Q: How does a binder grip a site made of an exposed strand edge and a helix rich in alanine and glycine, with charged side chains on either flank? The target is a nuclear transport factor 2 family protein from Pseudomonadota, and the design is a 75-residue minibinder.

Target: MNLRNWISGLLVSISLGAAAQEPTMDLEKQVADHERAFARTMADRDAAAFAEFVSTEGVFLSGPGRLVGREAVVAAWGPYFEGETPPFSWEPETVVVLESGSLALSTGPVLDPEGNKVAIFTTTWRQEEPGVWRVVFDRGNKACGE

Starting binder: MLTPEEVIEVLRENGVDPSDELEDFILSVLKGAEKYKVPGTYTLEWYDEKRDEDIEIEIDYEPDEGFSIKEIRIR

Predicted starting complex, target first:
């Protein structure tokens, strides 16, 4: 029995236990990565993947209107996933995670297909399981009418 | 059971005087539910700035039956 097998087996067990407790900065990276993956569903034209990021109780604000629940969000957003060219893209610029790790705010630019900033998004993420975040609130504001 | 346009008509009959913007909002959600066959209970909320009113509409959708309004609330 060689020494390599012993060390590998022990390290794997210890590493799994340590990975269960992450600091706040690691949580900011998790949320930023979730936001990027969420935005990628638009680029990939994948409405089903988009829906999976939205909490069942998620609320999207659209001017004076509110889309309440995943079903309403999916129904209203469906047209954005039609065709080959995404109508917009976005990327997180600022992410802040509550000290408890339960909620995070993500905000950044929304770009048209030519790369012009046309809005600012704000998304609230909830950690529903360790390392698993879903959108509970979402809003876009026009860049010129802040 | 109702079509998306008939939902708008029922709202008018129940004292909601929807602006063009509110009609477009409701129709976009309901027509999306029809097109993608998404069954469920839809809660649509709207702040009417001109009247300073919050409008809440709860609608059930079944793909083979259409829409039915469960509640209309104006505050």
């Amino acid at each position: 029995m060689n020494l390599r097998n012993w060390i590998s087996g022990l390290l794997v067990s210890i590493s799994l236990g340590a990975a269960a407790q992450e600091p706040t900065m690691d949580l900011e990276k998790q949320v930023a990565d979730h936001e990027r993956a969420f935005a990628r569903t638009m680029a990939d034209r994948d409405a089903a993947a988009f829906a999976e990021f939205v909490s069942t109780e998620g609320v999207f604000l659209s001017g004076p209107g509110r889309l309440v629940g995943r079903e309403a969000v999916v129904a209203a957003w469906g047209p954005y996933f039609e065709g080959e060219t995404p109508p917009f893209s976005w990327e997180p610029e600022t992410v802040v995670v509550l000290e408890s790790g339960s909620l995070a705010l993500s905000t950044g630019p929304v770009l048209d297909p030519e790369g012009n900033k046309v809005a600012i998004f704000t998304t609230t993420w909830r950690q529903e399981e360790p390392g698993v975040w879903r959108v509970v609130f979402d809003r876009g504001n026009k860049a010129c009418g802040e | 059971m109702l079509t998306p346009e008939e939902v708008i008509e029922v709202l008018r009959e129940n004292g909601v005087d929807p602006s063009d913007e509110l009609e477009d909002f409701i129709l976009s959600v309901l027509k999306g539910a029809e097109k993608y066959k998404v069954p469920g209970t839809y809660t649509l909320e709207w702040y009417d700035e001109k009247r300073d009113e919050d409008i809440e509409i709860e609608i059930d959708y079944e793909p083979d039956e259409g829409f039915s309004i469960k509640e209309i609330r104006i505050r």

A: A strand edge offers backbone hydrogen bonds, while small residues leave surface for a partner's side chains to cover. Here the binder's first strand pairs with target Pro64 and Arg66, and its second helix reaches from target Leu67 past Ala72 to Glu82. All structures and binding effects here are predictions, not experimental measurements.

Q: The first step is F25D. Phe25, in the binder's second helix, rests against target Gly65, Arg66 and Leu67. What happens?

A: The mutation is predicted to weaken binding greatly, so the starting design remains the incumbent, the best so far. No reliable bound arrangement emerges. Aspartate probably covers too little of the strand and is costly to strip of water.

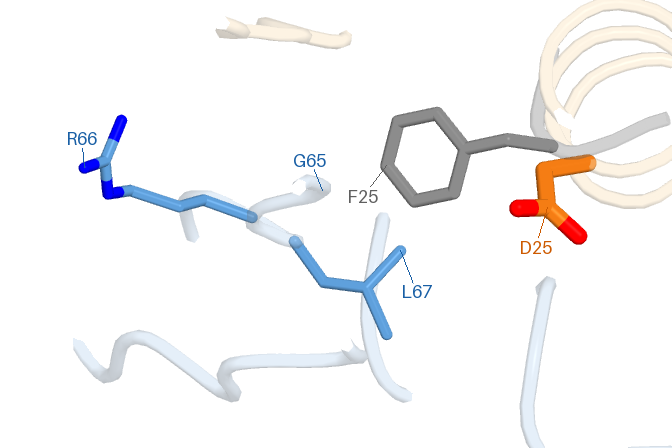
F25D is overlaid on the earlier pose, with the old side chain gray, the new one orange, and target Gly65, Arg66 and Leu67 blue. Only one of the repeated predictions is pictured each time, with dashes for its possible hydrogen bonds; the text goes by what most predictions agree on, which may be fewer bonds.

Q: What about V29R/D54P? Binder Val29 sits against target Ala72, and binder Asp54 grazes target Arg66.

A: The pair is predicted to weaken binding sharply, leaving the binder's placement uncertain. Arginine may crowd a small nonpolar contact, and proline may distort the binder's second strand, but their effects cannot be separated.

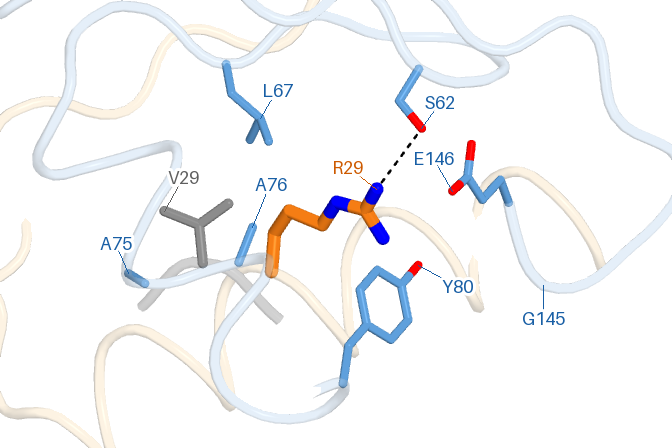
V29R is shown with target residues including Leu67, Ala75, Ala76 and Tyr80.

Q: Next is S28L/I69V. Binder Ser28 only brushes target Ala75 and Ala76, while binder Ile69 has no lasting contact.

A: This step is predicted to strengthen binding, and both mutations enter the incumbent. Leu28 settles against target Ala76, while binder Val69 stays off the interface. Better nonpolar coverage of the target helix is the likely reason, though neither mutation is tested alone.

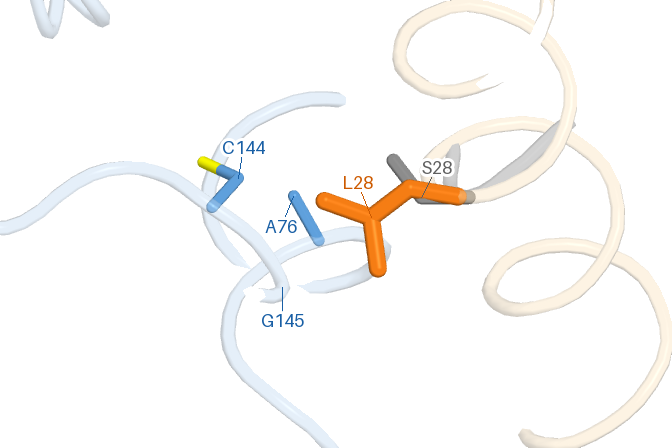
S28L appears beside target Ala76, Cys144 and Gly145.

Q: How does K35L/Y47N fare? Binder Lys35 forms a salt bridge with target Glu82, and binder Tyr47 shares a backbone hydrogen bond with target Pro64.

A: A large weakening is predicted, with no dependable model of the complex. Leucine cannot form a salt bridge. Asparagine keeps the backbone groups but is less suited to strands than tyrosine, so either mutation could contribute.

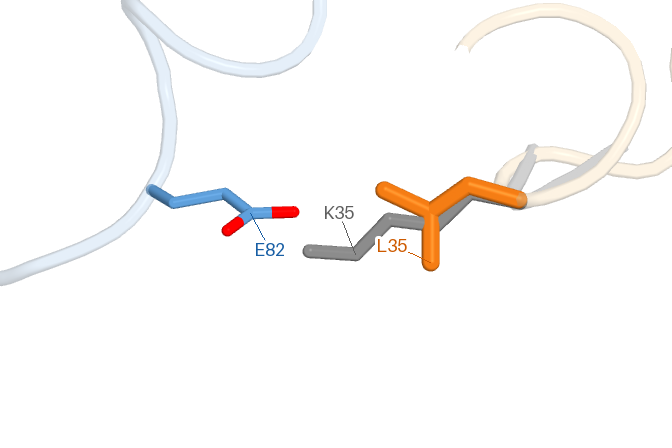
K35L is superimposed on the earlier pose near target Glu82.

Q: And W46T/Y47V? Binder Trp46 covers target Pro64 and Gly65, next to the backbone bond made by Tyr47.

A: Together they are predicted to weaken binding substantially, and the binder finds no convincing position. Threonine and valine both suit strands, which suggests that the trouble is lost aromatic surface.

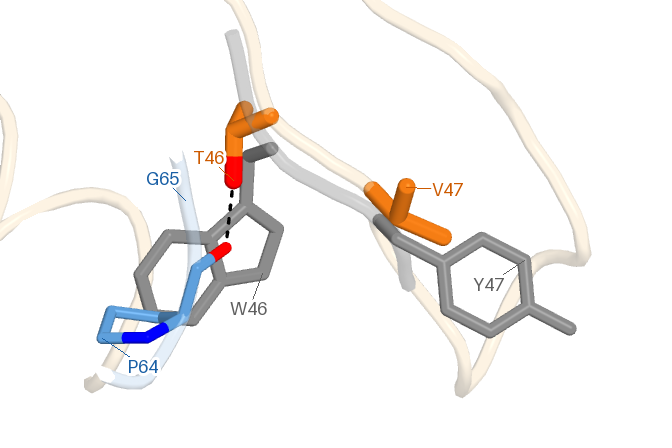
W46T/Y47V is shown with target Pro64 and Gly65.

Q: F25E/A33M changes the binder's ring over target Gly65 to Leu67, along with Ala33, which scarcely reaches target Ala75. What follows?

A: Binding is predicted to weaken greatly, and the new contacts cannot be assigned. Glutamate plausibly shares aspartate's difficulty of putting charge where a ring fits, although the larger Met33 may add strain.

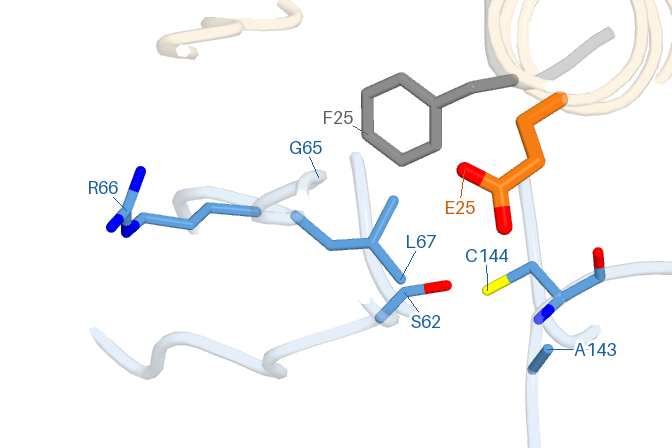
F25E is laid over the earlier pose among target residues including Gly65, Arg66 and Leu67.

Q: What does L28V/E45Y do? Binder Leu28 touches target Ala76. Binder Glu45 lies against target Arg66 and Val68 and bonds to the Arg66 backbone.

A: It is predicted to weaken binding, so the incumbent stays. Both new residues keep the same partners, and the contacts alone do not explain the loss. Valine's shorter reach and poorer fit to helices might matter, as might tyrosine's bulk.

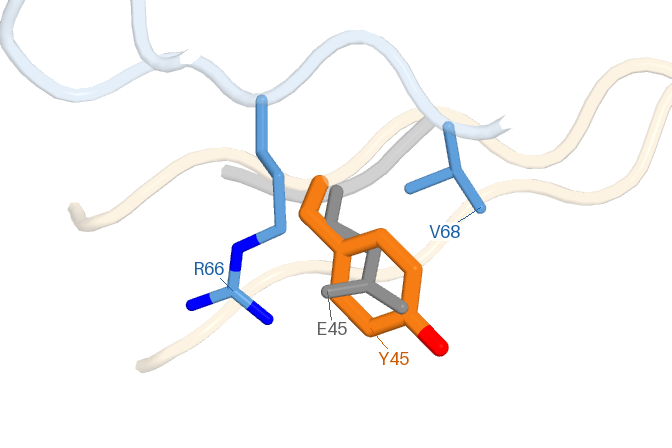
E45Y is drawn with target Arg66 and Val68.

Q: Then comes P18V/E45I. Pro18 is in a binder loop with no stable target contact, and Glu45 again starts against target Arg66 and Val68.

A: This pair is predicted to strengthen binding greatly, and both mutations carry forward. Ile45 keeps the backbone bond and both partners, while Val18 gains none. Isoleucine favors strands and probably suits target Val68 and the hydrocarbon stem of Arg66, though Val18 could help indirectly.

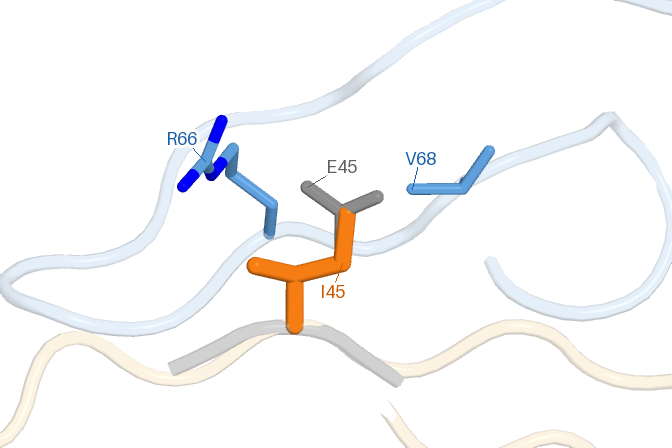
E45I appears alongside target Arg66 and Val68.

Q: What of F25I/I45K? Both binder positions face the target strand, Phe25 at Gly65 to Leu67 and Ile45 at Arg66 and Val68.

A: The prediction is much weaker binding, without a trustworthy bound structure. Lysine may be repelled by target Arg66, and isoleucine lacks the flat face of Phe25. Either could be responsible.

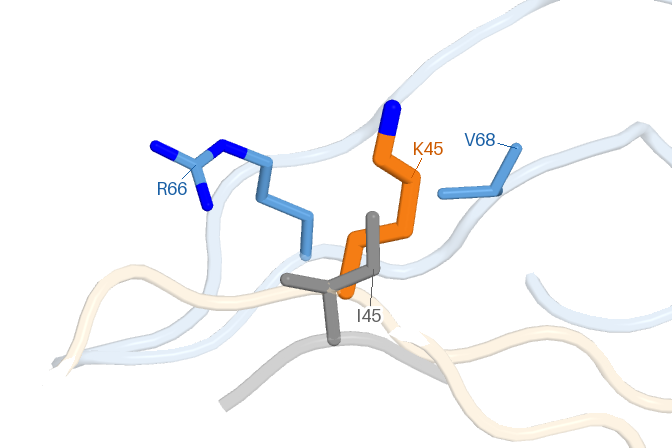
I45K is shown next to target Arg66 and Val68.

Q: In L28F/Y47Q, binder Leu28 starts on target Ala76. Binder Tyr47 now leans on target Pro64 as well as bonding to its backbone. What is the result?

A: These mutations are predicted to weaken binding markedly. Yet Phe28 and Gln47 retain those contacts, so the cause is unclear. The ring may be too bulky at 28, or glutamine may cover the proline less well.

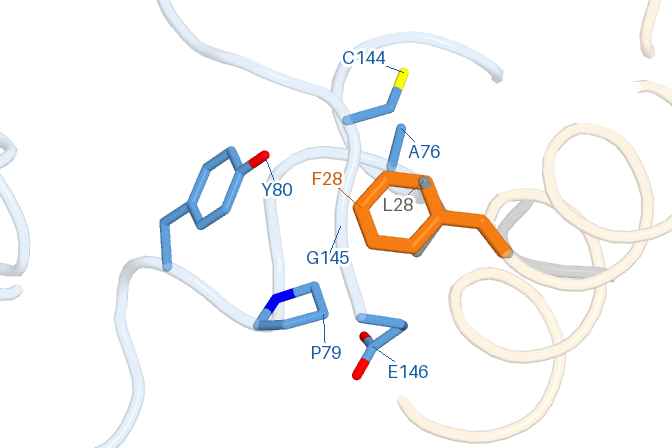
L28F is pictured with target residues including Ala76, Pro79 and Tyr80.

Q: How about K35N/Y42R? Binder Lys35 pairs with target Glu82, and Tyr42, in the binder's first strand, lies against target Glu71 and Ala72.

A: A large loss of binding strength is predicted. Asn35 no longer holds the target, and Arg42 keeps only Ala72, forming no salt bridge with Glu71. The missing charge pair and the reduced packing may both count.

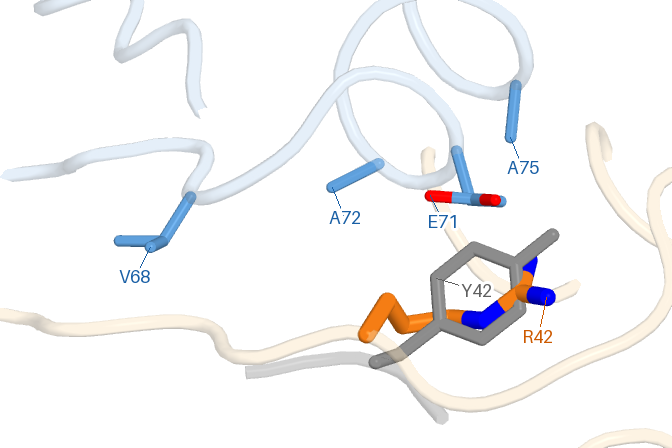
Y42R is shown with target Val68, Glu71, Ala72 and Ala75.

Q: F25A/L44A alters the binder's Phe25, on target Gly65 to Leu67, and its Leu44, which skims target Arg66 and Ala72. How does it compare?

A: It is predicted to weaken binding severely, and no clear docking remains. Alanine adds no charge, so lost bulk is the likely problem, whether at the interface or within the binder's own fold.

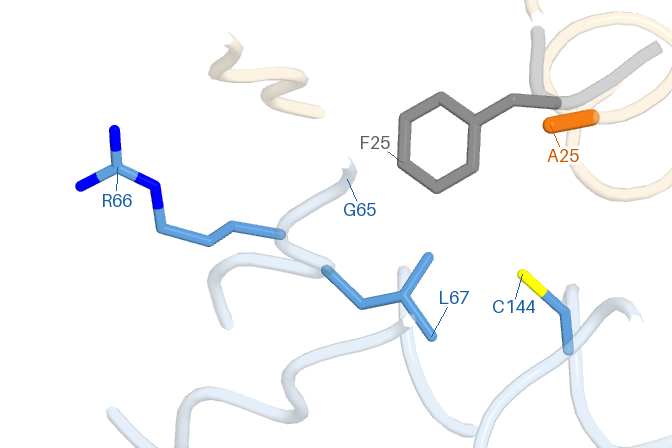
F25A is overlaid on the earlier pose with target Gly65, Arg66, Leu67 and Cys144.

Q: And F25M/I45E? It replaces the same ring and restores glutamate where binder Ile45 meets target Arg66 and Val68.

A: This step is predicted to weaken binding greatly. Met25 touches target Gly65 and Leu67 but loses Arg66, while Glu45 keeps its position's contacts and adds a salt bridge to Arg66. Elsewhere, binder Tyr36 and Val38 lose their packing against target Pro79 and Glu71 respectively, and binder Asp54 loses its bridge to Arg66. The new charge pair apparently cannot offset a poorer overall fit.

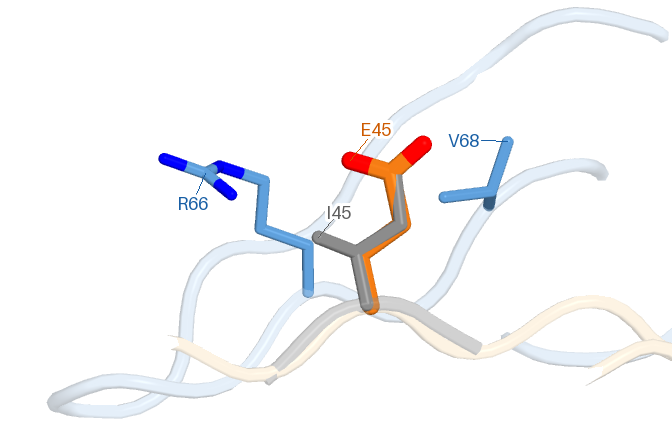
I45E is displayed with target Arg66 and Val68.

Q: F25I/W46Y changes two binder rings, Phe25 over target Gly65 to Leu67 and Trp46 over target Pro64 and Gly65. What happens?

A: Predicted binding weakens steeply, and the geometry is too uncertain to read. Both variants carrying Ile25 behave this way, which casts suspicion on it, but each has a second mutation.

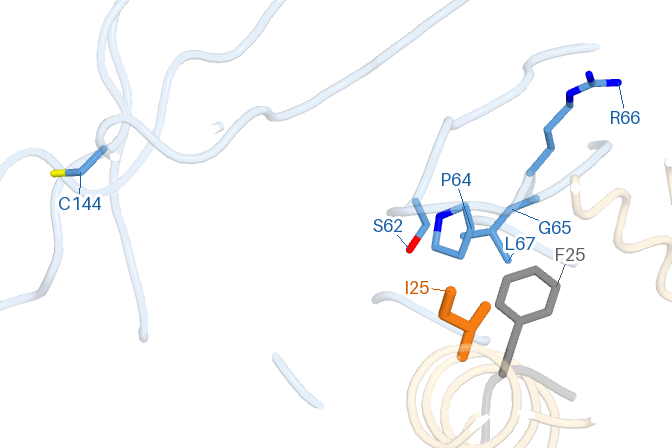
F25I appears among target residues including Pro64, Gly65, Arg66 and Leu67.

Q: What does D54L do alone? In the incumbent, binder Asp54 forms a salt bridge with target Arg66.

A: Binding is predicted to be essentially unchanged, and the incumbent keeps Asp54. Leu54 makes only glancing contact with the arginine. The bridge seems to add little, perhaps because water competes well for both charges.

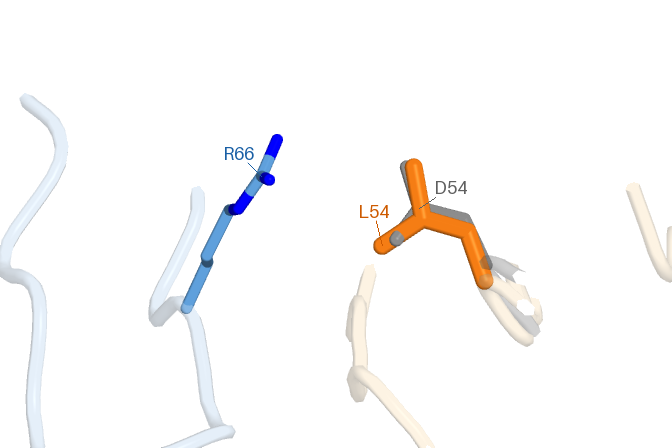
D54L is shown beside target Arg66.

Q: And F25Y, which adds a hydroxyl to the binder's ring on target Gly65, Arg66 and Leu67?

A: That addition is predicted to weaken binding greatly. Tyr25 keeps target Gly65 and Arg66 and gains a hydrogen bond to the Arg66 backbone, but loses Leu67. Accommodating the hydroxyl probably shifts the ring out of a more valuable nonpolar fit.

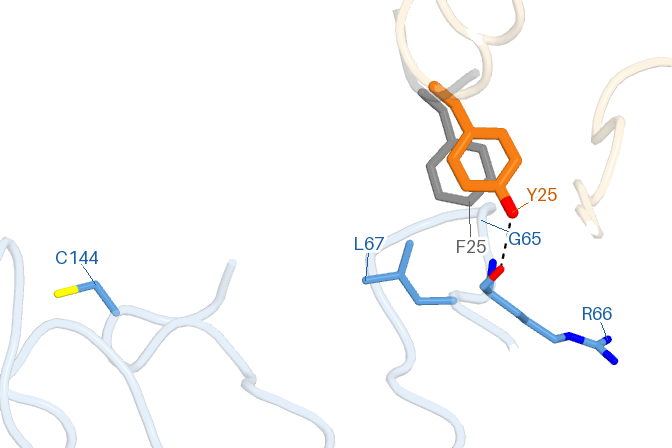
F25Y is drawn with target Gly65, Arg66, Leu67 and Cys144.

Q: What about Y42L, where binder Tyr42 rests against target Glu71 and Ala72?

A: It is predicted to strengthen binding greatly and gives a new incumbent. Leu42 keeps only target Glu71, while binder Val38 gains contact with target Ala75. The smaller side chain may let the neighboring loop settle closer to the target helix.

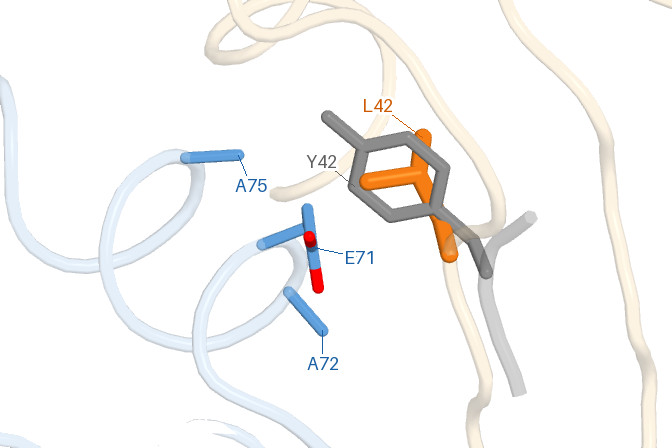
Y42L is pictured with target Glu71, Ala72 and Ala75.

Q: Which design comes out best overall?

A: The one carrying P18V/S28L/Y42L/E45I/I69V, which is predicted to bind far more strongly than the start.

Its sequence is: MLTPEEVIEVLRENGVDVSDELEDFILLVLKGAEKYKVPGTLTLIWYDEKRDEDIEIEIDYEPDEGFSVKEIRIR

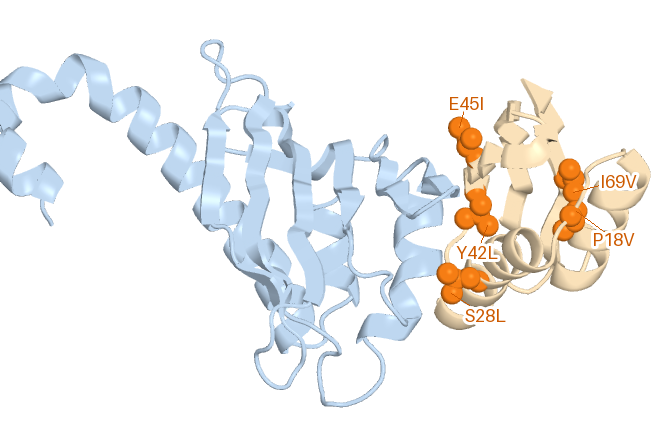
The whole final complex shows the target in pale blue and the binder in pale orange, with side chains that differ from the start as orange spheres.

Q: So what does this target want from a binder?

A: The predictions favor a binder strand whose positions 43, 45 and 47 pair with the backbone of target Val68, Arg66 and Pro64. Isoleucine appears to suit 45, and the best design keeps Trp46 and Tyr47 over target Pro64, though this evidence comes from paired mutations. The clearest preference is for binder Phe25 across target Gly65 to Leu67. Every variant replacing it is predicted to bind much more weakly, even the one with tyrosine.

Along the target helix, the predictions favor moderately sized aliphatic side chains: binder Leu28 on Ala76, Val29 on Ala72, Val38 on Glu71 and Ala75, and Leu42 on Glu71. Binder Lys35 and Tyr36 supply polar partners for target Glu82, whereas the salt bridge from binder Asp54 looks dispensable. The predictions argue against putting charge on the nonpolar contacts, shrinking the rings near target Pro64 and Gly65, or giving up close packing for an extra hydrogen bond or salt bridge.